Side-chain variation in an antibody Fv directed at HigB

The target is the mRNA interferase HigB from Escherichia coli O6:H1.

Target sequence (residues cited without a prefix): MHIISKAPFEECARKYPNDALALHSLYRVIKETDFSTPEEMRTAFPNLDNFKYRNKWYVLDVGGNNLRVIAYINFVNKRFFVKHITNHAEYDKLTRYYRENKE

Starting Fv (heavy chain H:, light chain L:, each numbered sequentially): VH: QVQLVQSGAEVKKPGSSVKVSCKASGGSSSLPSSSWVRQAPGQGLEYLGWIFLKSGIAKYNEKFKGRVTITADKSTSTAYMELSSLRSEDTAVYYCARGRGPAVLFSGDKIYWGQGTMVTVSS VL: DVVMTQSPLSLPVTLGQPASISCRSSQSLLLLDVVNSLYWFQQRPGQSPRRLIYKASDRDSGVPDRFSGSGSGTDFTLKISRVEAEDVGVYYCMQQLHLLPTFGQGTKLEIK

A model of the two together, with the target as the first chain:
Amino acid sequence: MHIISKAPFEECARKYPNDALALHSLYRVIKETDFSTPEEMRTAFPNLDNFKYRNKWYVLDVGGNNLRVIAYINFVNKRFFVKHITNHAEYDKLTRYYRENKE
Amino acid sequence: QVQLVQSGAEVKKPGSSVKVSCKASGGSSSLPSSSWVRQAPGQGLEYLGWIFLKSGIAKYNEKFKGRVTITADKSTSTAYMELSSLRSEDTAVYYCARGRGPAVLFSGDKIYWGQGTMVTVSS
Amino acid sequence: DVVMTQSPLSLPVTLGQPASISCRSSQSLLLLDVVNSLYWFQQRPGQSPRRLIYKASDRDSGVPDRFSGSGSGTDFTLKISRVEAEDVGVYYCMQQLHLLPTFGQGTKLEIK
């Protein structure tokens, strides 16, 4: 899939160096594999889930739940756009924000 | 205790095809990918490609594009590698490897290897 | 393609002595400016390959601490502090900058 920006992965890897290999592994698989459906993508990423408060937004766990990637994913045009890469505490805050600020 | 068992040794003529199987047992549903590596006699390791078993999505080393096909039977947890238009330089031991990622090398995850399958291509 | 070059290709060593294997990459293996996608494998005679080291320096589970990896970017080293008889075999470095990895030529370690 086409990843719109590598910068969020680079920034997160500097902040959480122990998760850098897991972050790059996720980046590498997504960049080099074209997934046509969420079900196909779930074969590589079993924890892929919908992000409840935004259409076409998804959540991926990285490093055994240390980090979560929130992304817009278009399976038709094969585009992957990172919105956030967060730890668990930041993820809970973002979930509350998006719940209160629905589109 | 995952075990990978590959099909037996084969002797093939130039221009023919070979299909090597790799069956997992003992909890194989947790191993979503299979990779294939070969080793010619007295030579180093060479990567052929990988597959995600459930989706059938595969990627191949460009050197083998058009000659290698990697497939899977998810009901039997078996991966297959087929190499067509065989040449004498395709004589090698063929290994399957399985793990969580396509290259079986991520994040300290355990890598499981088959025993190897000798393929000899001779006139 | 990322080309991996090992040195030496043949390494005779006396039991109990140190051994050192060099690996050079045609491209930097430093991912996200933080982690090296460099791996070391051991293949004992008649056996399948076994991963020893990942992230250039992290030992796999069950690998003796006499094995150590070092280096960053393009230059990497595998060291064995004291060679034992069971260490006979071929050692490969491998990169995975992309999903399709490439291996070094291998270094055959033998006991003198």

All structures and binding effects described here are predicted by computation, and none has been measured in the laboratory.

1. When leucine is introduced in place of L:Lys55, predicted binding holds steady. In CDR-L2, the lysine rests against the target's Leu21, and leucine keeps that contact while adding Ala20. The hydrocarbon stem of lysine may already supply what this nonpolar patch needs. The starting design remains the baseline.

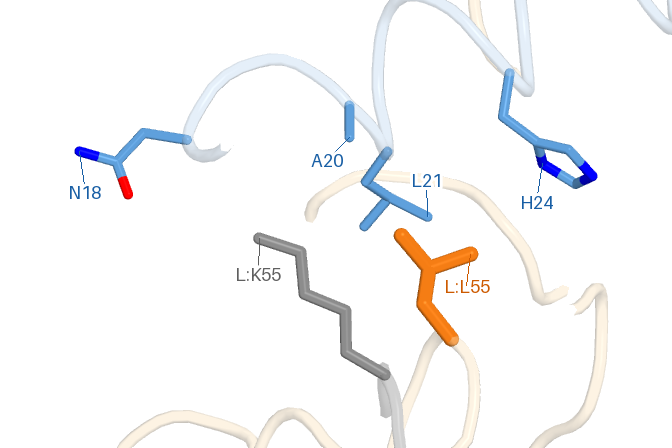
Leucine in place of L:Lys55 near Ala20 and Leu21, with the old side chain gray, the new one orange and target residues blue. These views use one predicted model apiece and draw its polar contacts as dashes; some don't hold up in repeat predictions, and the text doesn't count them.

2. Should threonine be put in place of H:Ser28, lysine in place of H:Ile57 and alanine in place of H:Phe106, recognition of HigB is expected to deteriorate. In the baseline, H:Ile57 lies against Thr33, Phe35 and Glu40, H:Phe106 meets Ser25, and H:Ser28 has no stable contact. The variant cannot be placed reliably on the target, so its contacts offer no explanation.

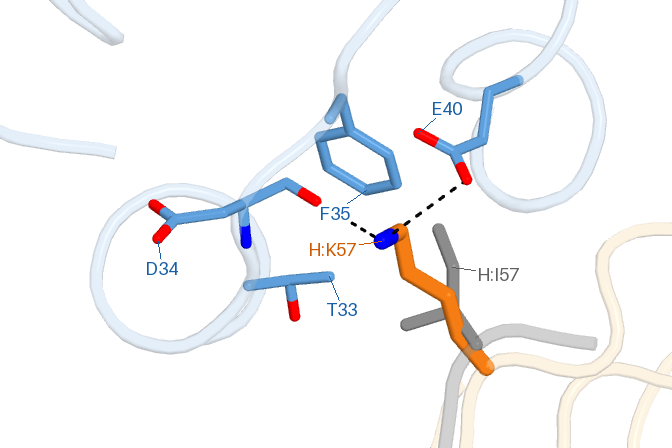
Lysine in place of H:Ile57, with Thr33, Asp34, Phe35 and Glu40.

3. Serine in place of H:Phe106, leucine in place of L:Gln96 and threonine in place of L:Leu99: a worse predicted binder. The original residues, from CDR-H3 and CDR-L3, together cover Ser25, Arg28, Val29 and Glu32 along a target helix. No dependable binding geometry emerges for the variant, and the loss cannot be assigned to any one swap.

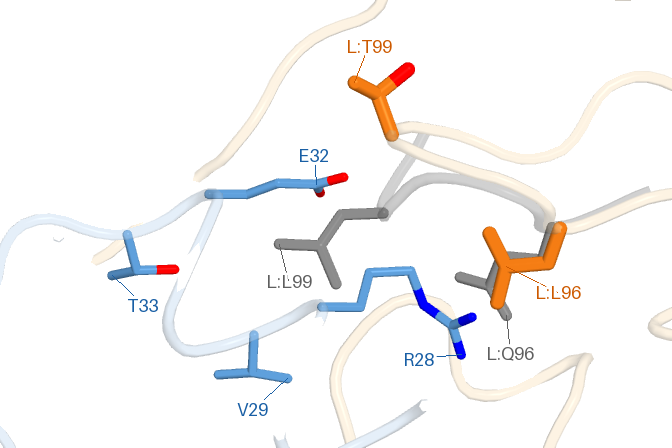
Threonine in place of L:Leu99 and leucine in place of L:Gln96, with Arg28, Val29 and Glu32.

4. Valine in place of L:Leu31 is predicted to be highly beneficial for binding. Either residue touches His24 from CDR-L1, and the contacts change elsewhere: L:His98 now lies against Arg28 and hydrogen-bonds to it, while L:Leu32 leaves Lys6. The shorter side chain plausibly lets the neighbouring light-chain loops settle better against the helix. This variant becomes the baseline.

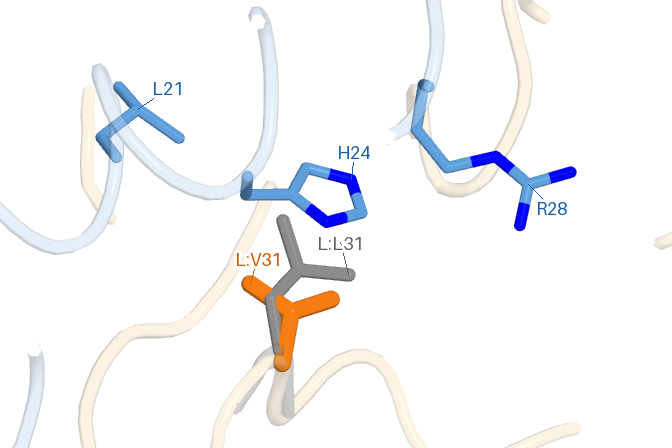
Valine in place of L:Leu31, with Leu21, His24 and Arg28.

5. Leucine in place of H:Pro102, with glutamine in place of L:Val31, yields a binder modelled to grip HigB less firmly. The leucine extends proline's contact with Val29 to Ser25, Leu26 and Phe45, and the glutamine hydrogen-bonds to His24. However, the backbone of L:Leu97 loses its bond to His24, and L:His98 its bond to Arg28. These CDR-L3 interactions may matter more than the added contacts.

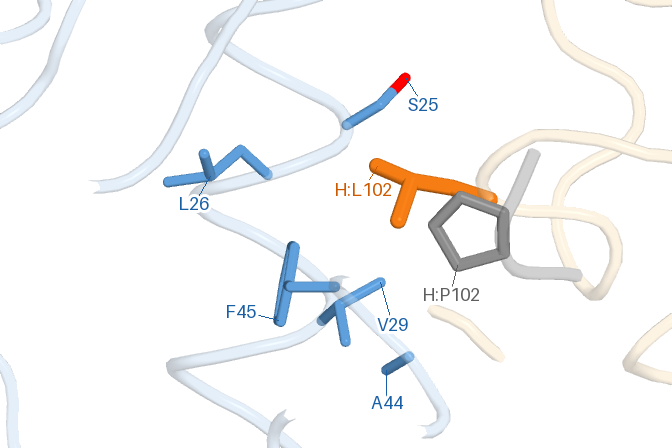
Leucine in place of H:Pro102, with Ser25, Leu26, Val29 and Phe45.

6. When the baseline receives valine in place of both L:Tyr54 and L:Lys55, and asparagine in place of L:Leu97, computed binding declines. L:Val54 gives up a faint contact with Leu21, while L:Val55 still meets Leu21 but cannot reproduce lysine's hydrogen bond to the Asn18 backbone. At L:97, backbone bonds to His24 and Arg28 give way to glancing contacts, and L:His98 also loses its bond to Arg28. Since a swap preserves the backbone atoms, these losses suggest that CDR-L3 shifts.

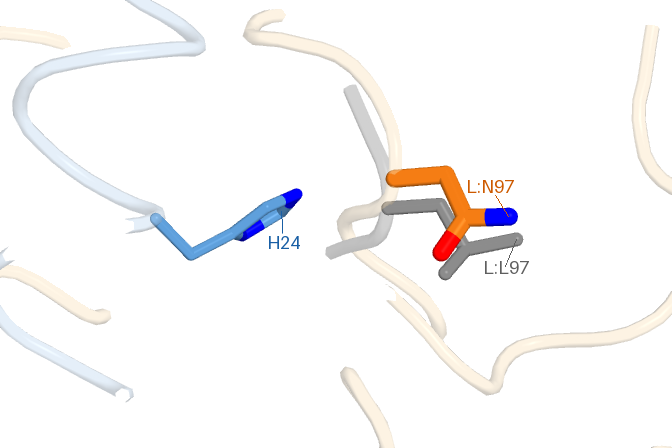
Asparagine in place of L:Leu97, with His24.

7. Should tryptophan be put in place of L:His98, predicted recognition deteriorates. Histidine lies against Arg28 and hydrogen-bonds to it, whereas the larger indole settles against Tyr27, Lys31 and Glu32. An unprotonated histidine nitrogen can accept a hydrogen bond from arginine, which the tryptophan nitrogen cannot do. The new surface contact apparently fails to repay that loss.

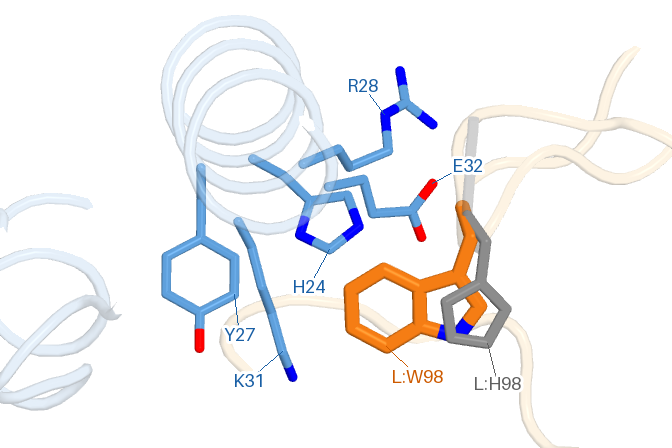
Tryptophan in place of L:His98, with Tyr27, Arg28, Lys31 and Glu32.

8. Histidine in place of L:Leu99: a far worse binder, by prediction. The histidine keeps the backbone bond to Glu32 and adds further hydrogen bonding there, but leucine's contact with Val29 disappears and the adjacent L:His98 disengages from Arg28. A rigid polar ring probably fits this site poorly and disturbs its neighbour.

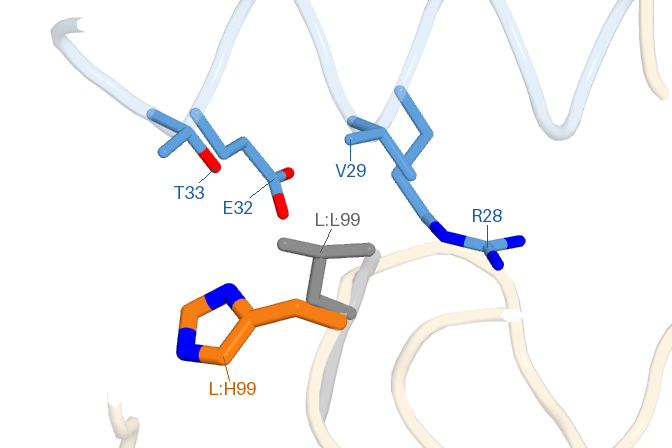
Histidine in place of L:Leu99, with Arg28, Val29 and Glu32.

9. Phenylalanine in place of L:Tyr54 is expected to be neutral for binding. This framework position only grazes Leu21 with either ring, so the tyrosine hydroxyl seems to contribute little. Contacts elsewhere rearrange without net effect, and the baseline keeps its tyrosine.

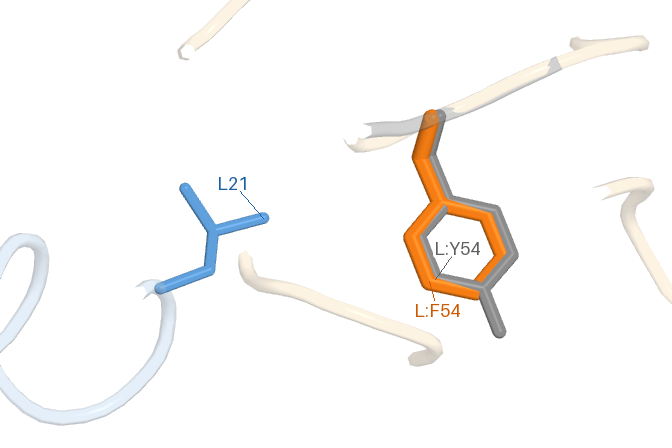
Phenylalanine in place of L:Tyr54, with Leu21.

10. Phenylalanine in place of H:Leu105, alanine in place of L:Ser37 and histidine in place of L:Gln96 yield a binder predicted to grip about as firmly as the baseline. Neither residue at H:105 engages HigB steadily, and L:37 stays at the margin of the interface. L:His96 forms a backbone hydrogen bond to His24 and L:Asp33 gains a salt bridge to Arg14, but H:Pro102 leaves Val29 and L:Val35 leaves Leu21. Gains and losses may cancel, and the swaps are not retained.

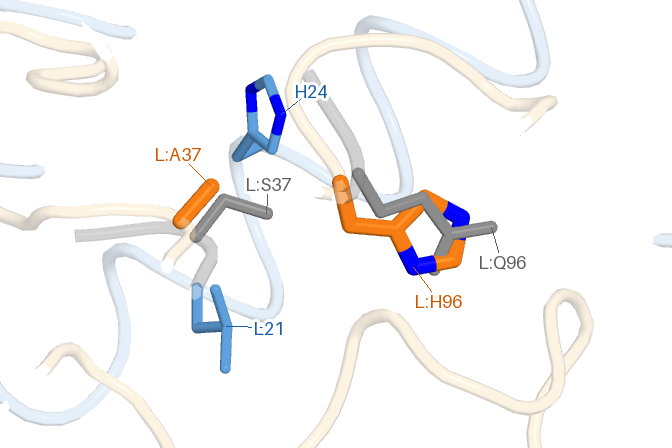
Histidine in place of L:Gln96 and alanine in place of L:Ser37, with Leu21 and His24.

11. When arginine is introduced in place of H:Leu105 and glutamine in place of L:Val34, modelled binding holds steady. The long arginine reaches Leu21, Ala22 and Ser25, where leucine has no settled partner. The glutamine keeps Ala13 and trades Arg14 for Ala20. Meanwhile H:Lys54 and H:Ser55 release Thr43, perhaps offsetting the gain. The baseline is unchanged.

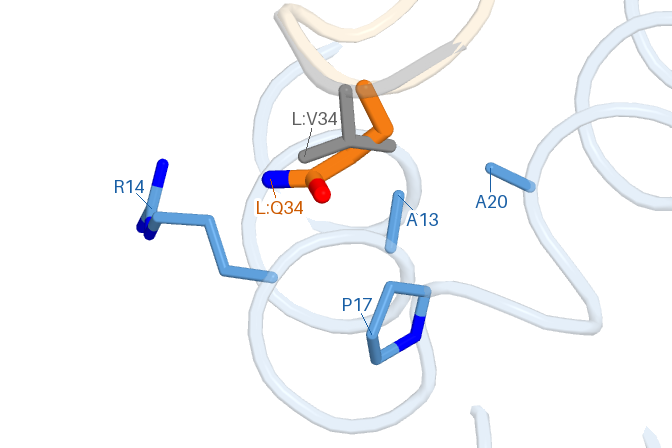
Glutamine in place of L:Val34, with Ala13, Arg14 and Ala20.

12. Should glutamate be put in place of H:Phe106, phenylalanine in place of L:Leu32 and glycine in place of L:Leu99, recognition is expected to deteriorate. The glutamate exchanges contact with Ser25 for a salt bridge to Arg28, while L:His98 loses that arginine, possibly through competition. Glycine keeps the backbone bond to Glu32 and adds another to Arg28, but has no side chain to cover Val29. L:Phe32 retains leucine's partners and adds Lys6. The individual effects cannot be separated.

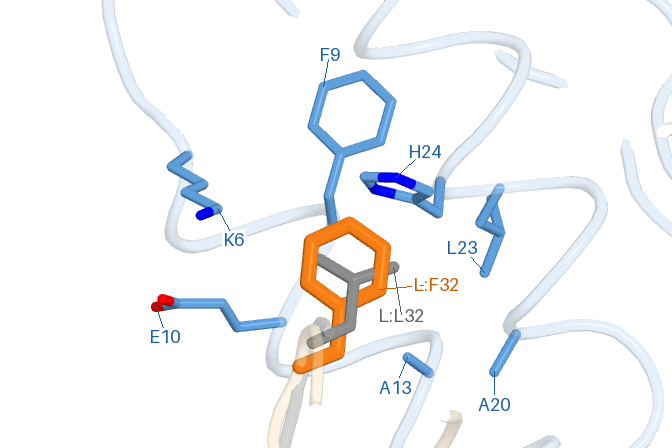
Phenylalanine in place of L:Leu32, with Lys6, Phe9, Leu23 and His24.

13. Leucine in place of H:Phe52 and threonine in place of L:Leu99: a better predicted binder. In CDR-H2, the smaller leucine keeps Ala44 but no longer reaches Val29. The threonine preserves contact with Val29 and the backbone bond to Glu32, adds contact with Arg28 and hydrogen-bonds further to Glu32. Its methyl and hydroxyl groups seem suited to this partly nonpolar, partly charged surface, although the gain belongs to the pair. Both swaps enter the baseline.

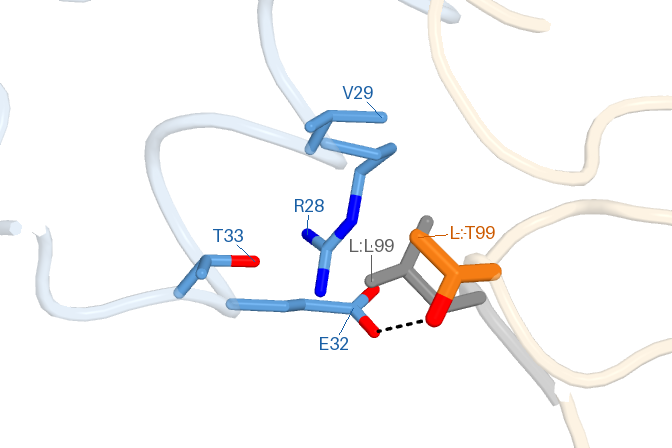
Threonine in place of L:Leu99, with Arg28, Val29 and Glu32.

14. Phenylalanine in place of both H:Leu105 and L:Leu32, with valine in place of L:Ser37, is predicted to benefit binding. L:Phe32 occupies leucine's site among Phe9, Glu10, Ala13, Leu23 and His24, and extends to Lys6. L:Val37 rests against His24, whereas serine merely brushes Leu21. H:Phe105 gives up the Ser25 contact that leucine makes in the current baseline, and H:Lys59 gains a hydrogen bond to the Glu32 backbone. Fuller nonpolar packing around His24 is a plausible cause, and all three swaps are carried forward.

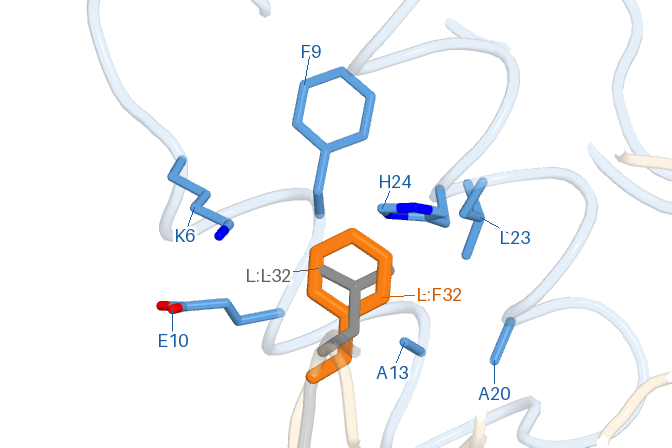
Phenylalanine in place of L:Leu32, with Lys6, Phe9, Glu10, Ala13, Leu23 and His24.

15. Isoleucine in place of H:Pro32, with lysine in place of H:Ile57, yields a binder whose computed grip is about as firm as before. H:Ile32 meets Ala44 and Pro46, where proline only skims Thr43. H:Lys57 keeps Thr33, Phe35 and Glu40, adding a salt bridge to Glu40 and a hydrogen bond to the Asp34 backbone. The cost of stripping water from these charges, or the departure of H:Lys59 from Glu32, may absorb the benefit. Neither swap is kept.

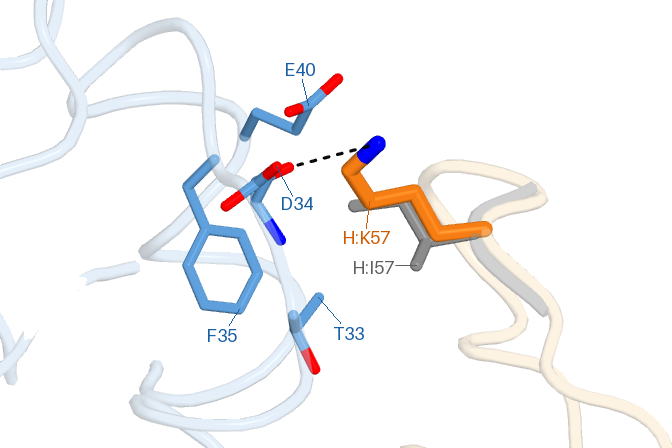
Lysine in place of H:Ile57, with Thr33, Asp34, Phe35 and Glu40.

16. When leucine is introduced in place of both H:Phe106 and L:Lys55, and tryptophan in place of L:Phe32, predicted binding declines. H:Phe106 now spans His24, Ser25 and Arg28, and its replacement trades Arg28 for Leu21. The tryptophan loses Lys6 and Leu23 and meets Ala20 and Tyr27, suggesting that the larger ring sits differently. L:Leu55 keeps Leu21 and is neutral alone in trial 1, so the other swaps are the likelier causes.

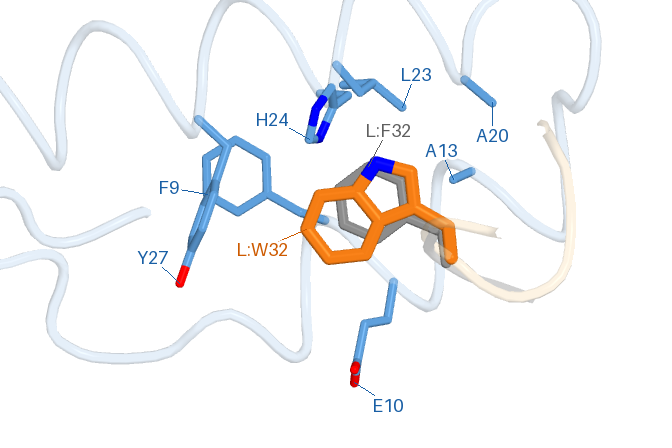
Tryptophan in place of L:Phe32, with Phe9, Ala20, Leu23, His24 and Tyr27.

17. Should alanine be put in place of both H:Phe106 and L:Pro101, modelled recognition deteriorates slightly. Without the ring, H:106 makes only marginal contact with Leu21 and Ser25, and H:Lys59 also releases Glu32. L:101 has no persistent target contact in either form. The small penalty suggests that the phenylalanine is useful without being essential, though an indirect effect of removing the proline remains possible.

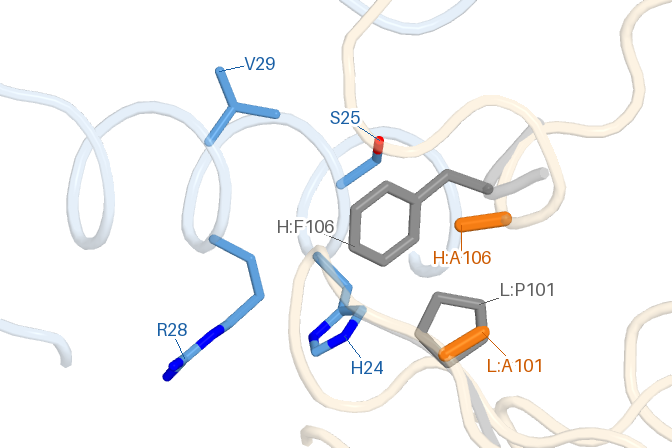
Alanine in place of H:Phe106 and L:Pro101, with His24, Ser25 and Arg28.

18. Serine in place of H:Phe106, histidine in place of L:Val31 and threonine in place of L:Leu97: a worse binder, as computed. The histidine hydrogen-bonds to Lys6 and His24 and reaches Tyr27, but the serine scarcely meets the helix. L:Thr97 lacks the backbone bonds to His24 and Arg28, and L:His98 loses Arg28. As in trial 5, new polar contacts at L:31 appear not to compensate for a loosened CDR-L3.

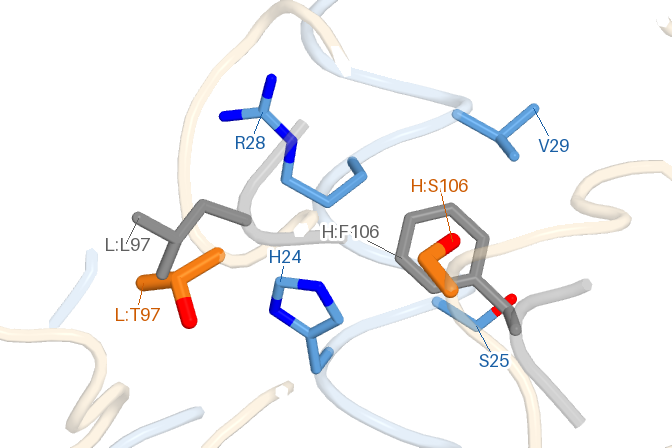
Serine in place of H:Phe106 and threonine in place of L:Leu97, with His24, Ser25 and Arg28.

19. Leucine in place of both H:Ile57 and L:Thr99, with aspartate in place of L:Asn36, is expected to be neutral for binding. H:Leu57 keeps Phe35 and Glu40 but loses Thr33, and L:36 has no steady partner before or after. L:Leu99 retains only its packing and backbone bond with Glu32. The thinner contacts do not explain the unchanged outcome, which cautions against crediting threonine alone in trial 13. The baseline stands.

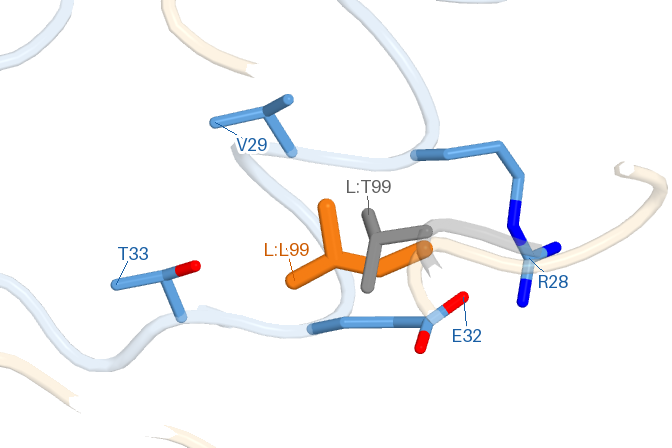
Leucine in place of L:Thr99, with Arg28, Val29 and Glu32.

The best design of the series is that of trial 14, which is predicted to bind far better than the starting Fv. It differs from the start by H:Leu52, H:Phe105, L:Val31, L:Phe32, L:Val37 and L:Thr99.

Its sequence is: VH: QVQLVQSGAEVKKPGSSVKVSCKASGGSSSLPSSSWVRQAPGQGLEYLGWILLKSGIAKYNEKFKGRVTITADKSTSTAYMELSSLRSEDTAVYYCARGRGPAVFFSGDKIYWGQGTMVTVSS VL: DVVMTQSPLSLPVTLGQPASISCRSSQSLLVFDVVNVLYWFQQRPGQSPRRLIYKASDRDSGVPDRFSGSGSGTDFTLKISRVEAEDVGVYYCMQQLHTLPTFGQGTKLEIK

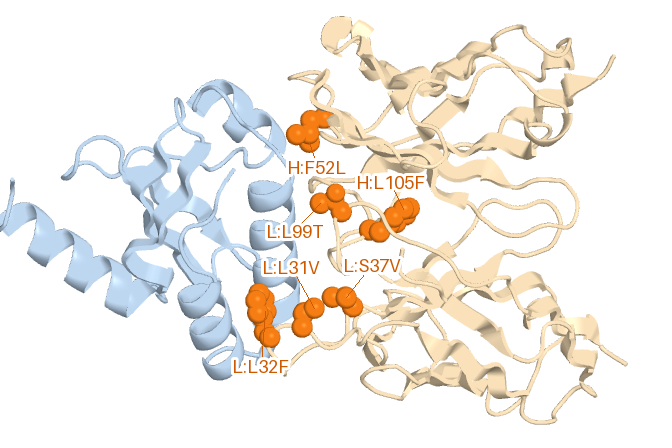
The whole final complex, with HigB pale blue, the Fv pale orange and the side chains that differ from the start as orange spheres.

The predictions favor a binder that holds the helical surface at His24, Arg28, Val29 and Glu32 through CDR-L3. This means leucine at L:97, whose backbone bonds to His24 and Arg28; histidine at L:98, as a hydrogen-bonding partner for Arg28; and threonine or leucine at L:99, against Glu32. In CDR-L1 they favor a compact nonpolar residue beside His24, and valine at L:31 is the only improvement traced to a single swap. Phenylalanine at L:32, against Phe9, Ala13 and Leu23, and valine at L:37 are supported only as part of a combination.

On the heavy chain, the predictions lean toward an aromatic ring at H:106, over His24, Ser25 and Arg28. Every variant lacking it fares at least slightly worse, though each carries other swaps. CDR-H2 covers Phe35, Glu40, Thr43 and Ala44, with leucine at H:52 and a side chain of substantial hydrocarbon character at H:57. Positions H:105, L:54 and L:55 appear to allow some variation.

The clearest things to avoid are histidine at L:99 and tryptophan at L:98. Combined swaps also cast doubt on larger polar residues at L:31, polar residues at L:97, tryptophan at L:32 and glycine at L:99. An added hydrogen bond or salt bridge is no assurance of better predicted binding, particularly when it comes with a weaker hold on His24 and Arg28.